# Designing an antibody Fv against YerC/YecD

A helical tyrosine, met by both antibody chains, is the most distinctive residue of this site on the TrpR-like protein YerC/YecD from the Terrabacteria group. All structures and binding effects described here are computed predictions, not measurements.

Target: MEYKYKAMGEEINELYRAILKLNSIEECYKFFDDLCTINEIEAFGQRLEVAKLIDQKVTYQEIERRTGVSAATISKISKAYMYGPGGYKLIIEKLKD

Starting Fv: VH: EVQLVQSGPELKKPGASVKVSCKASGYTFTDHNMNWVRQAPGQGLEWMGWIDTGSGEPTYADDFKGRFVFSLDTSVSTAYLQISSLKAEDTAVYYCERMGRDSNWGQGTLVTVSS VL: DIQVTQSPSSLSASVGDRVTITCITSTDDVDLLNWYQQKPGKVPKLLISGTAYLNPGVPSRFSGSGSGTDFTLTISSLQPEDVATYYCLQLDDEPDTFGQGTKVEIK

Computed backbone of the complex, before any changes:
């Protein structure tokens, strides 16, 4: 693999293989409820919501107004969107189907 | 093709003002925010701040609060950097850069300030 | 503000040598660090975004990695066209901060 990711290893690969076995929202609730704290789940959902608004070219000020997320947090998500490996763009497109 | 074309070099005396333009083409101007970066002769790159091309709201690094003003004219897809009360230490090349992984840089504008 | 210390300030190496350039951040919560190349007389060019993500059209001999406060740019086999000054930029927390630069030359 020519590309490297932030966290790599057999344990991480096994986590992703487990995620790929999930086939319904109910299975996702069960697995992520066991795996994560409530705060972690809410943070992941919030990051995805903000990333979708960034993809739609909503201004940072308007995102802050709609979501209550701080400008600093919105900036960090936007930089991950702009400079990351394209994971947000990938999943946002797949969600449109 | 994405292009950022900056205004030509400027020779100024201390105390004067200068306005550098950065005209964008090949994309929707308000879709991408704009960085400004300074490079003094023989020196490294220095991040000055950025402007939200959708709202016109600028953000400045601390050393650039005051005499440095970012602005836009979206009708001509152009970003501006204005420097007032010029000092000799303002002598540098000033770059505009379109934010994002598909980063594009203007060609740079040399501003020379000398007595 | 996050401080970024880049080393070395300059290096000289032979064609084919492995070259490593390091940026050290003052905090360990930086995830986003870009690498730029500026060839003599040219404008800077983004090589690697977000620590490790190679930009399209950039040769595969370039790679980036990060661990804790240490971020590296590696050129696996230095080529004559790689003569340039290299800069890192932490952009995880504003103000964004460039490293001081590393001038790479051929012996």
């Amino acid at each position: 693999m020519e590309y490297k990711y932030k966290a790599m290893g057999e344990e991480i690969n096994e986590l992703y293989r487990a995620i790929l076995k999930l086939n319904s929202i109910e299975e996702c609730y069960k697995f992520f409820d066991d795996l994560c704290t409530i705060n972690e789940i809410e943070a992941f959902g919030q990051r995805l919501e903000v990333a979708k608004l960034i993809d739609q070219k909503v201004t940072y000020q308007e995102i802050e107004r709609r979501t209550g997320v701080s400008a600093a947090t919105i900036s960090k998500i936007s930089k991950a969107y702009m400079y990351g490996p394209g994971g947000y763009k990938l999943i946002i497109e797949k969600l449109k189907d | 093709e994405v292009q950022l074309v900056q205004s030509g070099p400027e020779l100024k005396k201390p105390g004067a003002s200068v306005k550098v333009s950065c005209k964008a083409s090949g994309y929707t101007f308000t879709d991408h925010n704009m960085n400004w970066v300074r490079q003094a002769p023989g020196q490294g790159l220095e991040w000055m701040g950025w402007i939200d091309t959708g709202s016109g709201e600028p953000t400045y690094a601390d050393d650039f609060k005051g005499r440095f003003v970012f602005s836009l004219d979206t009708s001509v897809s152009t970003a501006y950097l204005q420097i007032s009360s010029l000092k000799a230490e303002d002598t540098a090349v000033y770059y505009c850069e379109r934010m994002g992984r598909d980063s594009n840089w203007g060609q740079g504008t040399l501003v020379t300030v000398s007595s | 503000d996050i401080q970024v210390t880049q080393s070395p300030s300059s290096l000289s190496a032979s064609v084919g040598d492995r070259v490593t350039i390091t940026c050290i951040t003052s905090t360990d919560d930086v995830d986003l660090l870009n690498w730029y190349q500026q060839k003599p007389g040219k404008v800077p060019k983004l090589l690697i975004s977000g620590t490790a993500y190679l930009n399209p059209g950039v040769p595969s001999r370039f790679s980036g990695s990060g661990s804790g406060t240490d971020f590296t740019l590696t050129i696996s086999s230095l080529q004559p066209e790689d003569v340039a000054t290299y800069y890192c930029l932490q952009l995880d927390d504003e103000p964004d901060t460039f490293g001081q630069g590393t001038k790479v030359e051929i012996k």

H: and L: mark the binder's heavy and light chains, and unprefixed residues belong to the target. Numbering runs sequentially along each chain. The tyrosine, Y83, initially meets CDR-H3 and the light chain, while nearby K79 pairs with acidic residues of CDR-L3. Each design modifies the current lead, beginning with the starting Fv.

## H:N33F + L:D92W

H:N33 in CDR-H1 only grazes Y60, and L:D92 in CDR-L3 only grazes K76. Together the changes improve predicted affinity, and the design becomes the current lead.

H:F33 packs on Y60 and L:W92 on K76, although H:R101 loses its hydrogen bond to the G84 backbone. Aromatic rings plausibly offer more surface to a tyrosine and to a lysine's hydrocarbon stem.

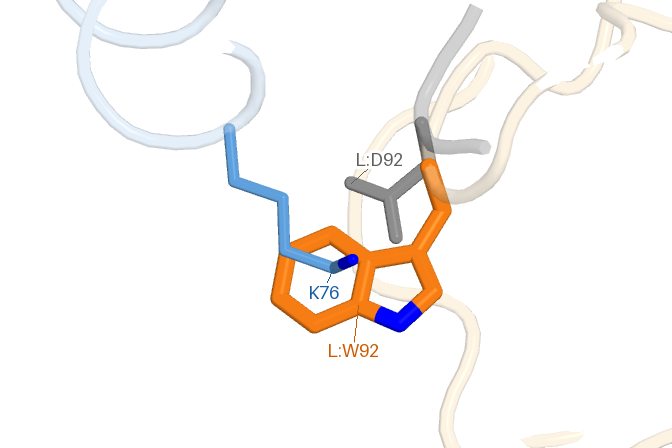
L:D92W beside K76, with the old side chain gray, the new one orange and target residues blue. Here and below, any dashes link polar atoms that lie close in one sampled model; the text follows the consensus of the predictions, so the two can differ.

## H:D52G + L:D93F

H:D52 in CDR-H2 has no stable contact, while L:D93 in CDR-L3 forms a salt bridge with K76. Following these changes, the target is predicted to be bound much more weakly than by the current lead.

H:G52 makes no lasting contact either, and L:F93 only brushes K76. The L:E94 bridge to K79 and H:D31 packing on K57 also disappear. Lost charge pairing is the likely cost.

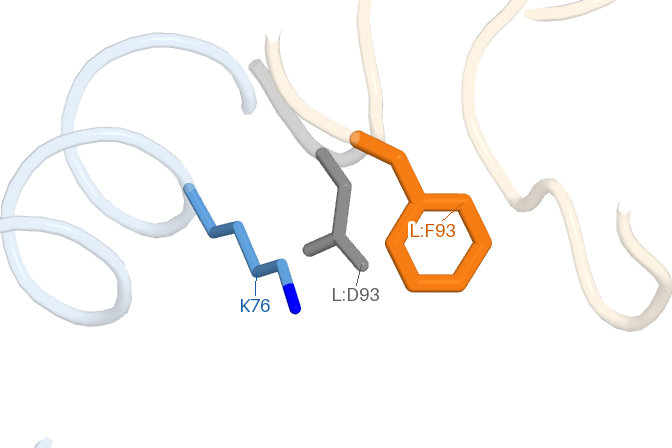
L:D93F beside K76.

## L:S49K + L:L91R

Framework residue L:S49 packs on Y83 and hydrogen-bonds to its backbone. L:L91 in CDR-L3 packs on K79 and Y83, with a backbone hydrogen bond to K79. In predicted binding, this variant falls far below the current lead.

No reliable complex emerges, so new contacts are unknown. Long, positive side chains may be poorly accommodated around Y83 and the like-charged K79.

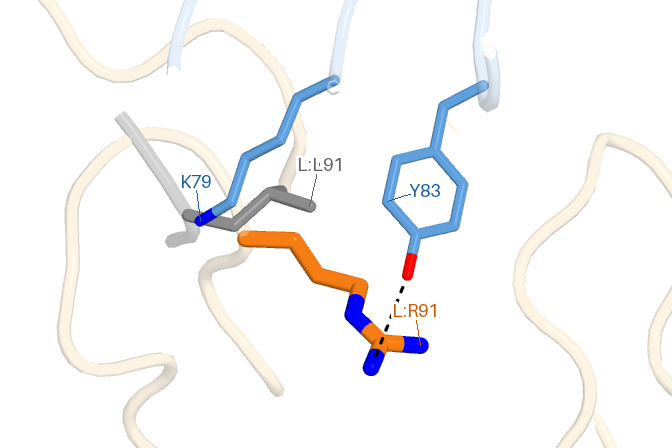
L:L91R with K79 and Y83.

## L:S49V + L:Y53M

L:S49 holds the Y83 ring and backbone, and L:Y53 in CDR-L2 lies against Y5, G84 and P85. Engineered into the current lead, the pair loosens predicted binding.

L:V49 still packs on Y83 but lacks the hydrogen-bonding hydroxyl, and L:M53 shifts to Y3. H:G100 also loses its hydrogen bond to Y83. Gains elsewhere, including an H:D31 salt bridge to K57, apparently fail to compensate.

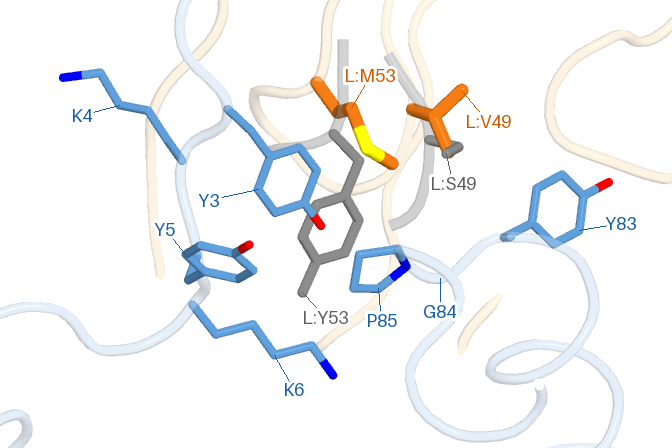
L:Y53M and L:S49V with Y3, Y5, Y83, G84 and P85.

## H:S55G + L:Y53Q

H:S55 in CDR-H2 skims T59, while L:Y53 covers Y5, G84 and P85. The variant's predicted grip loosens sharply.

H:G55 remains peripheral. L:Q53 reaches Y3 and P85 but leaves Y5 and G84, and L:G50 gains a backbone hydrogen bond to Y3. A flexible amide may span these target loops less well than a broad ring.

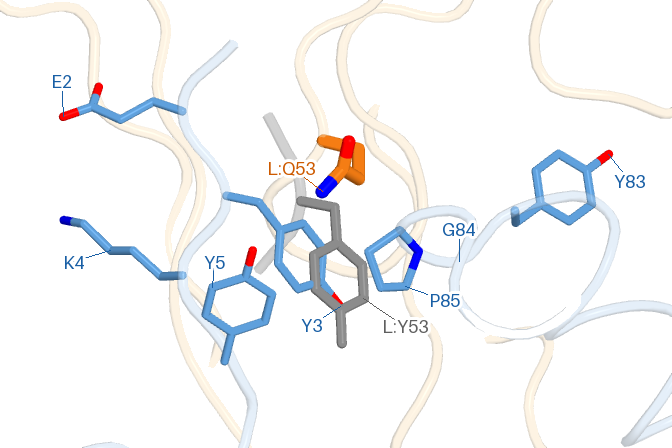
L:Y53Q with Y3, Y5, G84 and P85.

## H:M99I + L:W92F

H:M99 in CDR-H3 packs on M82, and L:W92 on K76. These changes greatly weaken predicted affinity.

H:I99 packs on M82 and Y83, and L:F92 still meets K76. The contacts do not explain the loss.

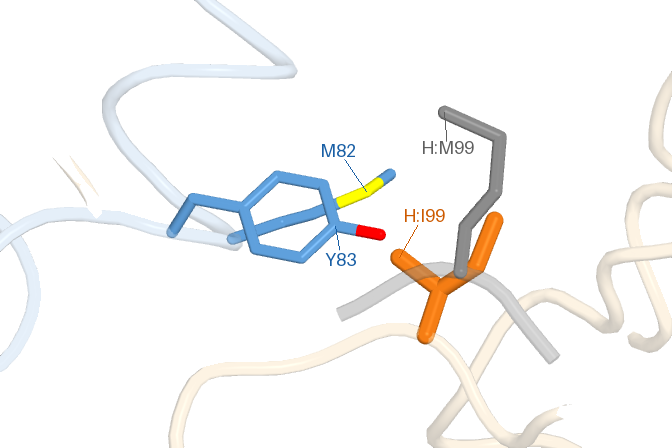
H:M99I with M82 and Y83.

## L:N34Y + L:G50N

L:N34 in CDR-L1 and L:G50 in CDR-L2 each touch Y83 only lightly. After these changes, the target is expected to be bound far less well than by the current lead.

The complex cannot be modelled with confidence. Both side chains grow beside Y83, so crowding is possible, but neither can be singled out from this design.

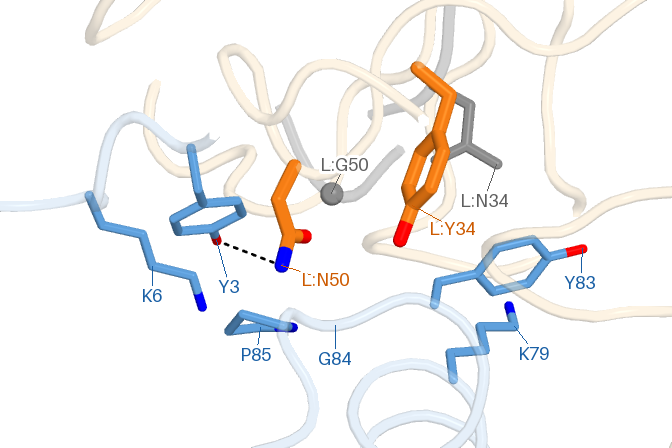
L:G50N and L:N34Y with K6, K79 and Y83.

## H:S55N + H:G100I

H:S55 sits at the edge of T59, and H:G100 in CDR-H3 hydrogen-bonds to Y83 through its backbone. Assessed for binding, the variant is predicted to be much weaker than the current lead.

H:N55 packs on T59, but H:I100 loses the hydrogen bond and only grazes M82 and Y83. Glycine may permit a close approach or backbone shape that branched isoleucine prevents.

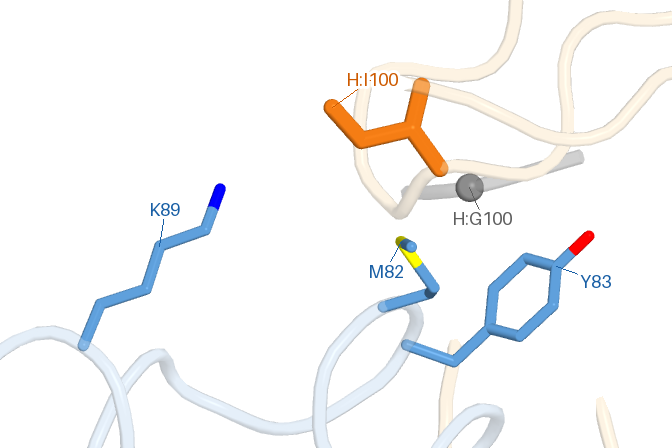
H:G100I with M82, Y83 and K89.

## L:D31Y + L:N34F

In CDR-L1, L:D31 forms a salt bridge with K6 and L:N34 brushes Y83. Introduced into the current lead, the changes substantially loosen predicted binding.

The binder's placement becomes uncertain. Removing the charge that pairs with K6 could be responsible, as could added bulk near Y83.

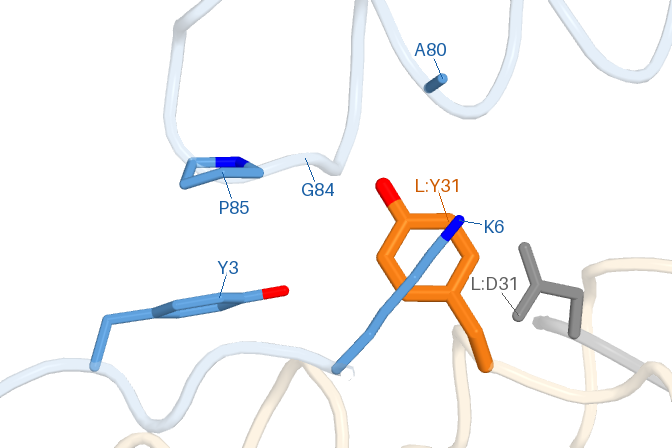
L:D31Y with Y3, K6 and A80.

## L:G50N + L:A52V

In CDR-L2, L:G50 has slight contact with Y83 and L:A52 packs on K4. The predicted grip tightens, and both changes enter the current lead.

L:N50 hydrogen-bonds to K6 and packs on Y83, L:V52 spreads across K4, Y5 and K6, and L:D31 adds a backbone hydrogen bond to K6. Modest enlargement seems to secure the target's N-terminal loop. Since L:G50N is tolerated here, L:N34Y becomes the likelier cause of their earlier joint loss.

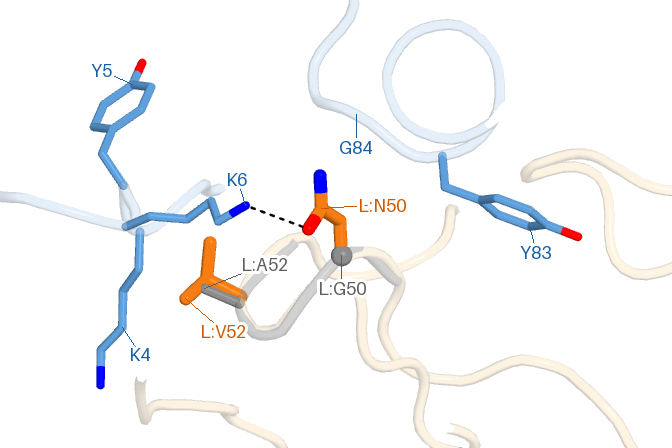
L:A52V and L:G50N with K4, Y5, K6 and Y83.

## L:W92I + L:D96W

In CDR-L3, L:W92 rests on K76 and L:D96 forms a salt bridge with K79. The pair markedly weakens predicted affinity.

L:I92 scarcely reaches K76. L:W96 packs on K79 without balancing its charge, and L:L91 loses both its packing and its hydrogen bond there. New H:M99 packing on K79 and Y83 seems a poor exchange for these polar contacts.

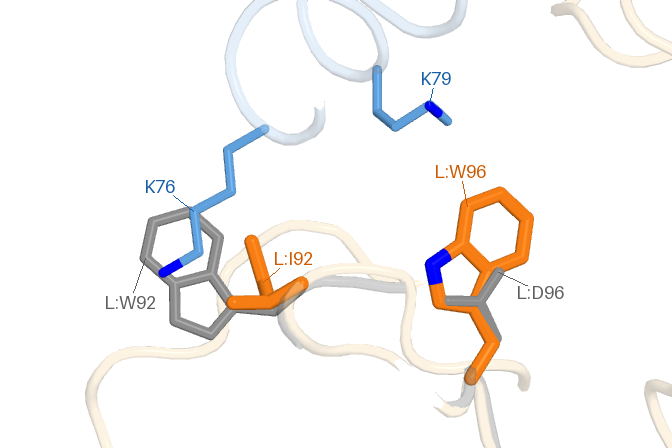
L:D96W and L:W92I with K76 and K79.

## H:D52E + H:G54Q

In CDR-H2, H:D52 now grazes Y60, while H:G54 has no lasting contact. With these changes, the target is predicted to be bound better than by the current lead, and both are carried forward.

H:E52 packs on Y60, and H:Q54 packs on K57 and hydrogen-bonds to its backbone. Elsewhere, H:M99 gains Y83 packing and L:G64 a backbone hydrogen bond to K4. The longer polar side chains probably close a gap at the site's edge.

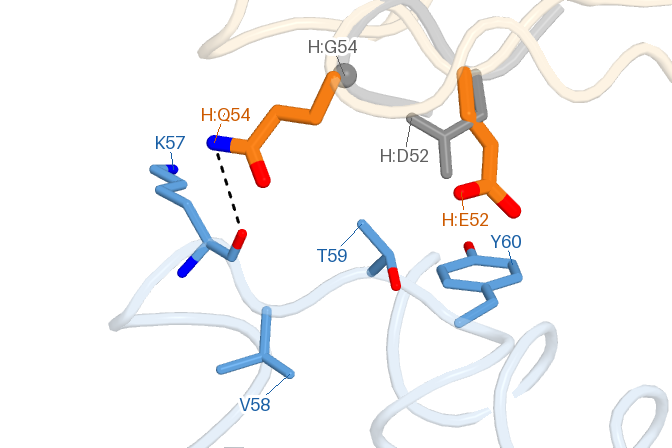
H:G54Q and H:D52E with K57, V58, T59 and Y60.

## L:D31S + L:L32P

In CDR-L1, L:D31 holds K6 by a salt bridge and a backbone hydrogen bond, and L:L32 packs on K79. The variant's modelled binding is far weaker than the current lead's.

L:S31 hydrogen-bonds to K6 but carries no charge, and L:P32 largely withdraws from K79. The L:E94 bridge to K79 also breaks. Lost charge pairing and a loop constrained by proline may both contribute.

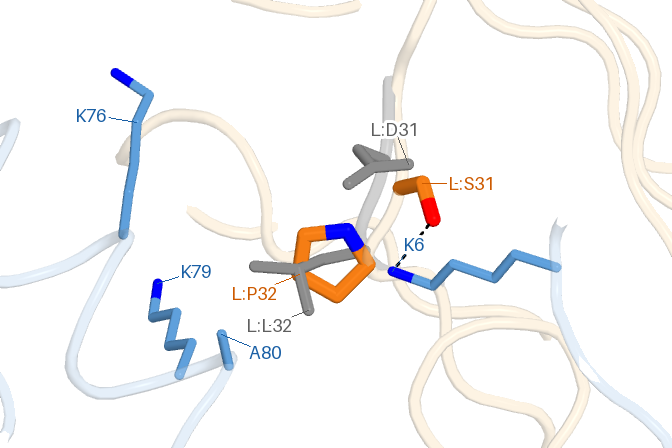
L:D31S and L:L32P with K6, K76, K79 and A80.

## H:F33R + L:D96S

H:F33 packs on Y60, and L:D96 pairs with K79. Built into the current lead, the changes loosen predicted binding considerably.

H:R33 hydrogen-bonds to S75 but puts positive charge near K79, just as L:S96 gives up the salt bridge. H:Q54 and H:R101 lose their hydrogen bonds to K57 and M82, respectively. Uncompensated positive charge around K79 is a likely cause.

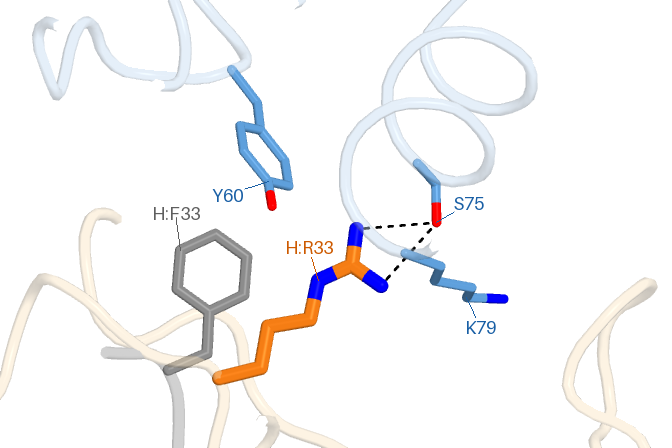
H:F33R with Y60, S75 and K79.

## L:L32K + L:Y53E

L:L32 packs on K79, and L:Y53 on Y5, K6, G84 and P85. The variant's expected grip becomes much looser.

L:K32 packs on A80 but approaches the like-charged K6, while L:E53 retains only P85. L:L46 and L:S49 lose their packing on Y83. Repulsion and the missing ring probably unsettle the light chain's fit.

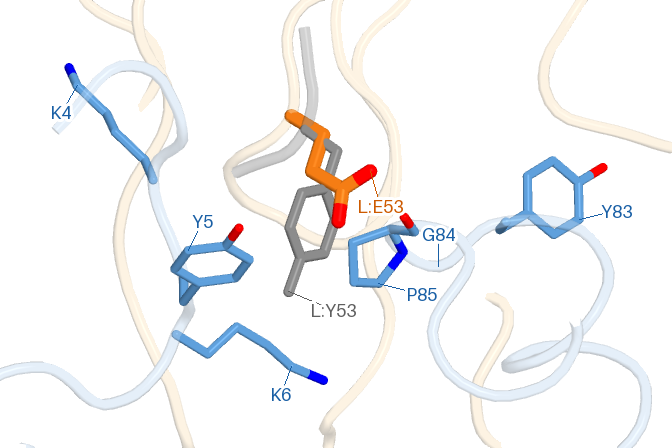
L:Y53E with Y5, K6, G84 and P85.

## L:N34F + L:L91I

L:N34 lightly touches Y83, while L:L91 packs on K79 and Y83 and hydrogen-bonds to K79 through its backbone. These changes strongly reduce predicted affinity.

L:F34 packs on Y83 and L:I91 keeps the leucine's contacts. However, hydrogen bonds from L:S49 to Y83 and from L:D31 and L:N50 to K6 disappear. Added bulk may displace these neighbors, consistent with the other aromatic changes at L:N34.

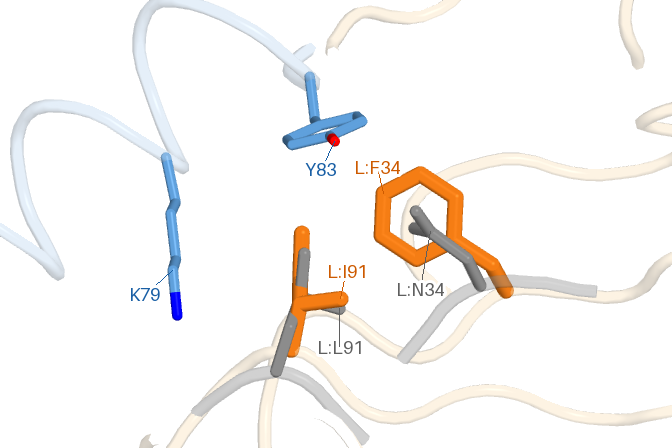
L:L91I and L:N34F with K79 and Y83.

## The resulting Fv

The best design combines H:N33F + H:D52E + H:G54Q + L:G50N + L:A52V + L:D92W. It is predicted to bind far better than the starting Fv, with a confidently modelled interface.

Final Fv: VH: EVQLVQSGPELKKPGASVKVSCKASGYTFTDHFMNWVRQAPGQGLEWMGWIETQSGEPTYADDFKGRFVFSLDTSVSTAYLQISSLKAEDTAVYYCERMGRDSNWGQGTLVTVSS VL: DIQVTQSPSSLSASVGDRVTITCITSTDDVDLLNWYQQKPGKVPKLLISNTVYLNPGVPSRFSGSGSGTDFTLTISSLQPEDVATYYCLQLWDEPDTFGQGTKVEIK

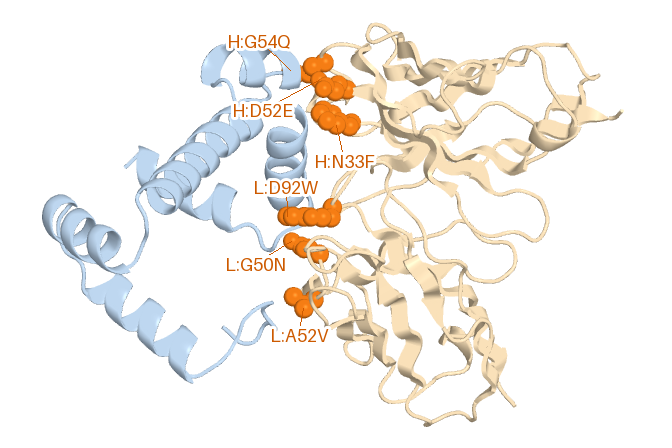
The whole final complex, with the target pale blue, the binder pale orange and side chains that differ from the start as orange spheres.

## What the predictions favor

Because the changes come in pairs, individual preferences remain inferences. Around Y83, the predictions favor hydrophobic packing from H:M99, L:L46 and L:L91, backbone hydrogen bonds from H:G100 and H:R101, and small polar side chains at L:S49, L:N34 and L:N50.

The target's lysines appear to want acidic partners alongside packing. K79 takes L:E94 and L:D96, with L:L32 and H:W50 against it. K76 takes L:D93 and the ring of L:W92, and K6 takes L:D31.

Toward the edges, the predictions favor aromatic H:F33 against Y60, longer polar H:E52 and H:Q54 reaching Y60 and K57, compact hydrophobic L:V52 on the N-terminal loop, and the broad L:Y53 ring spanning Y5 to P85. They argue against removing the lysines' acidic partners, adding positive charge near K6 or K79, and placing bulk at L:N34 or H:G100.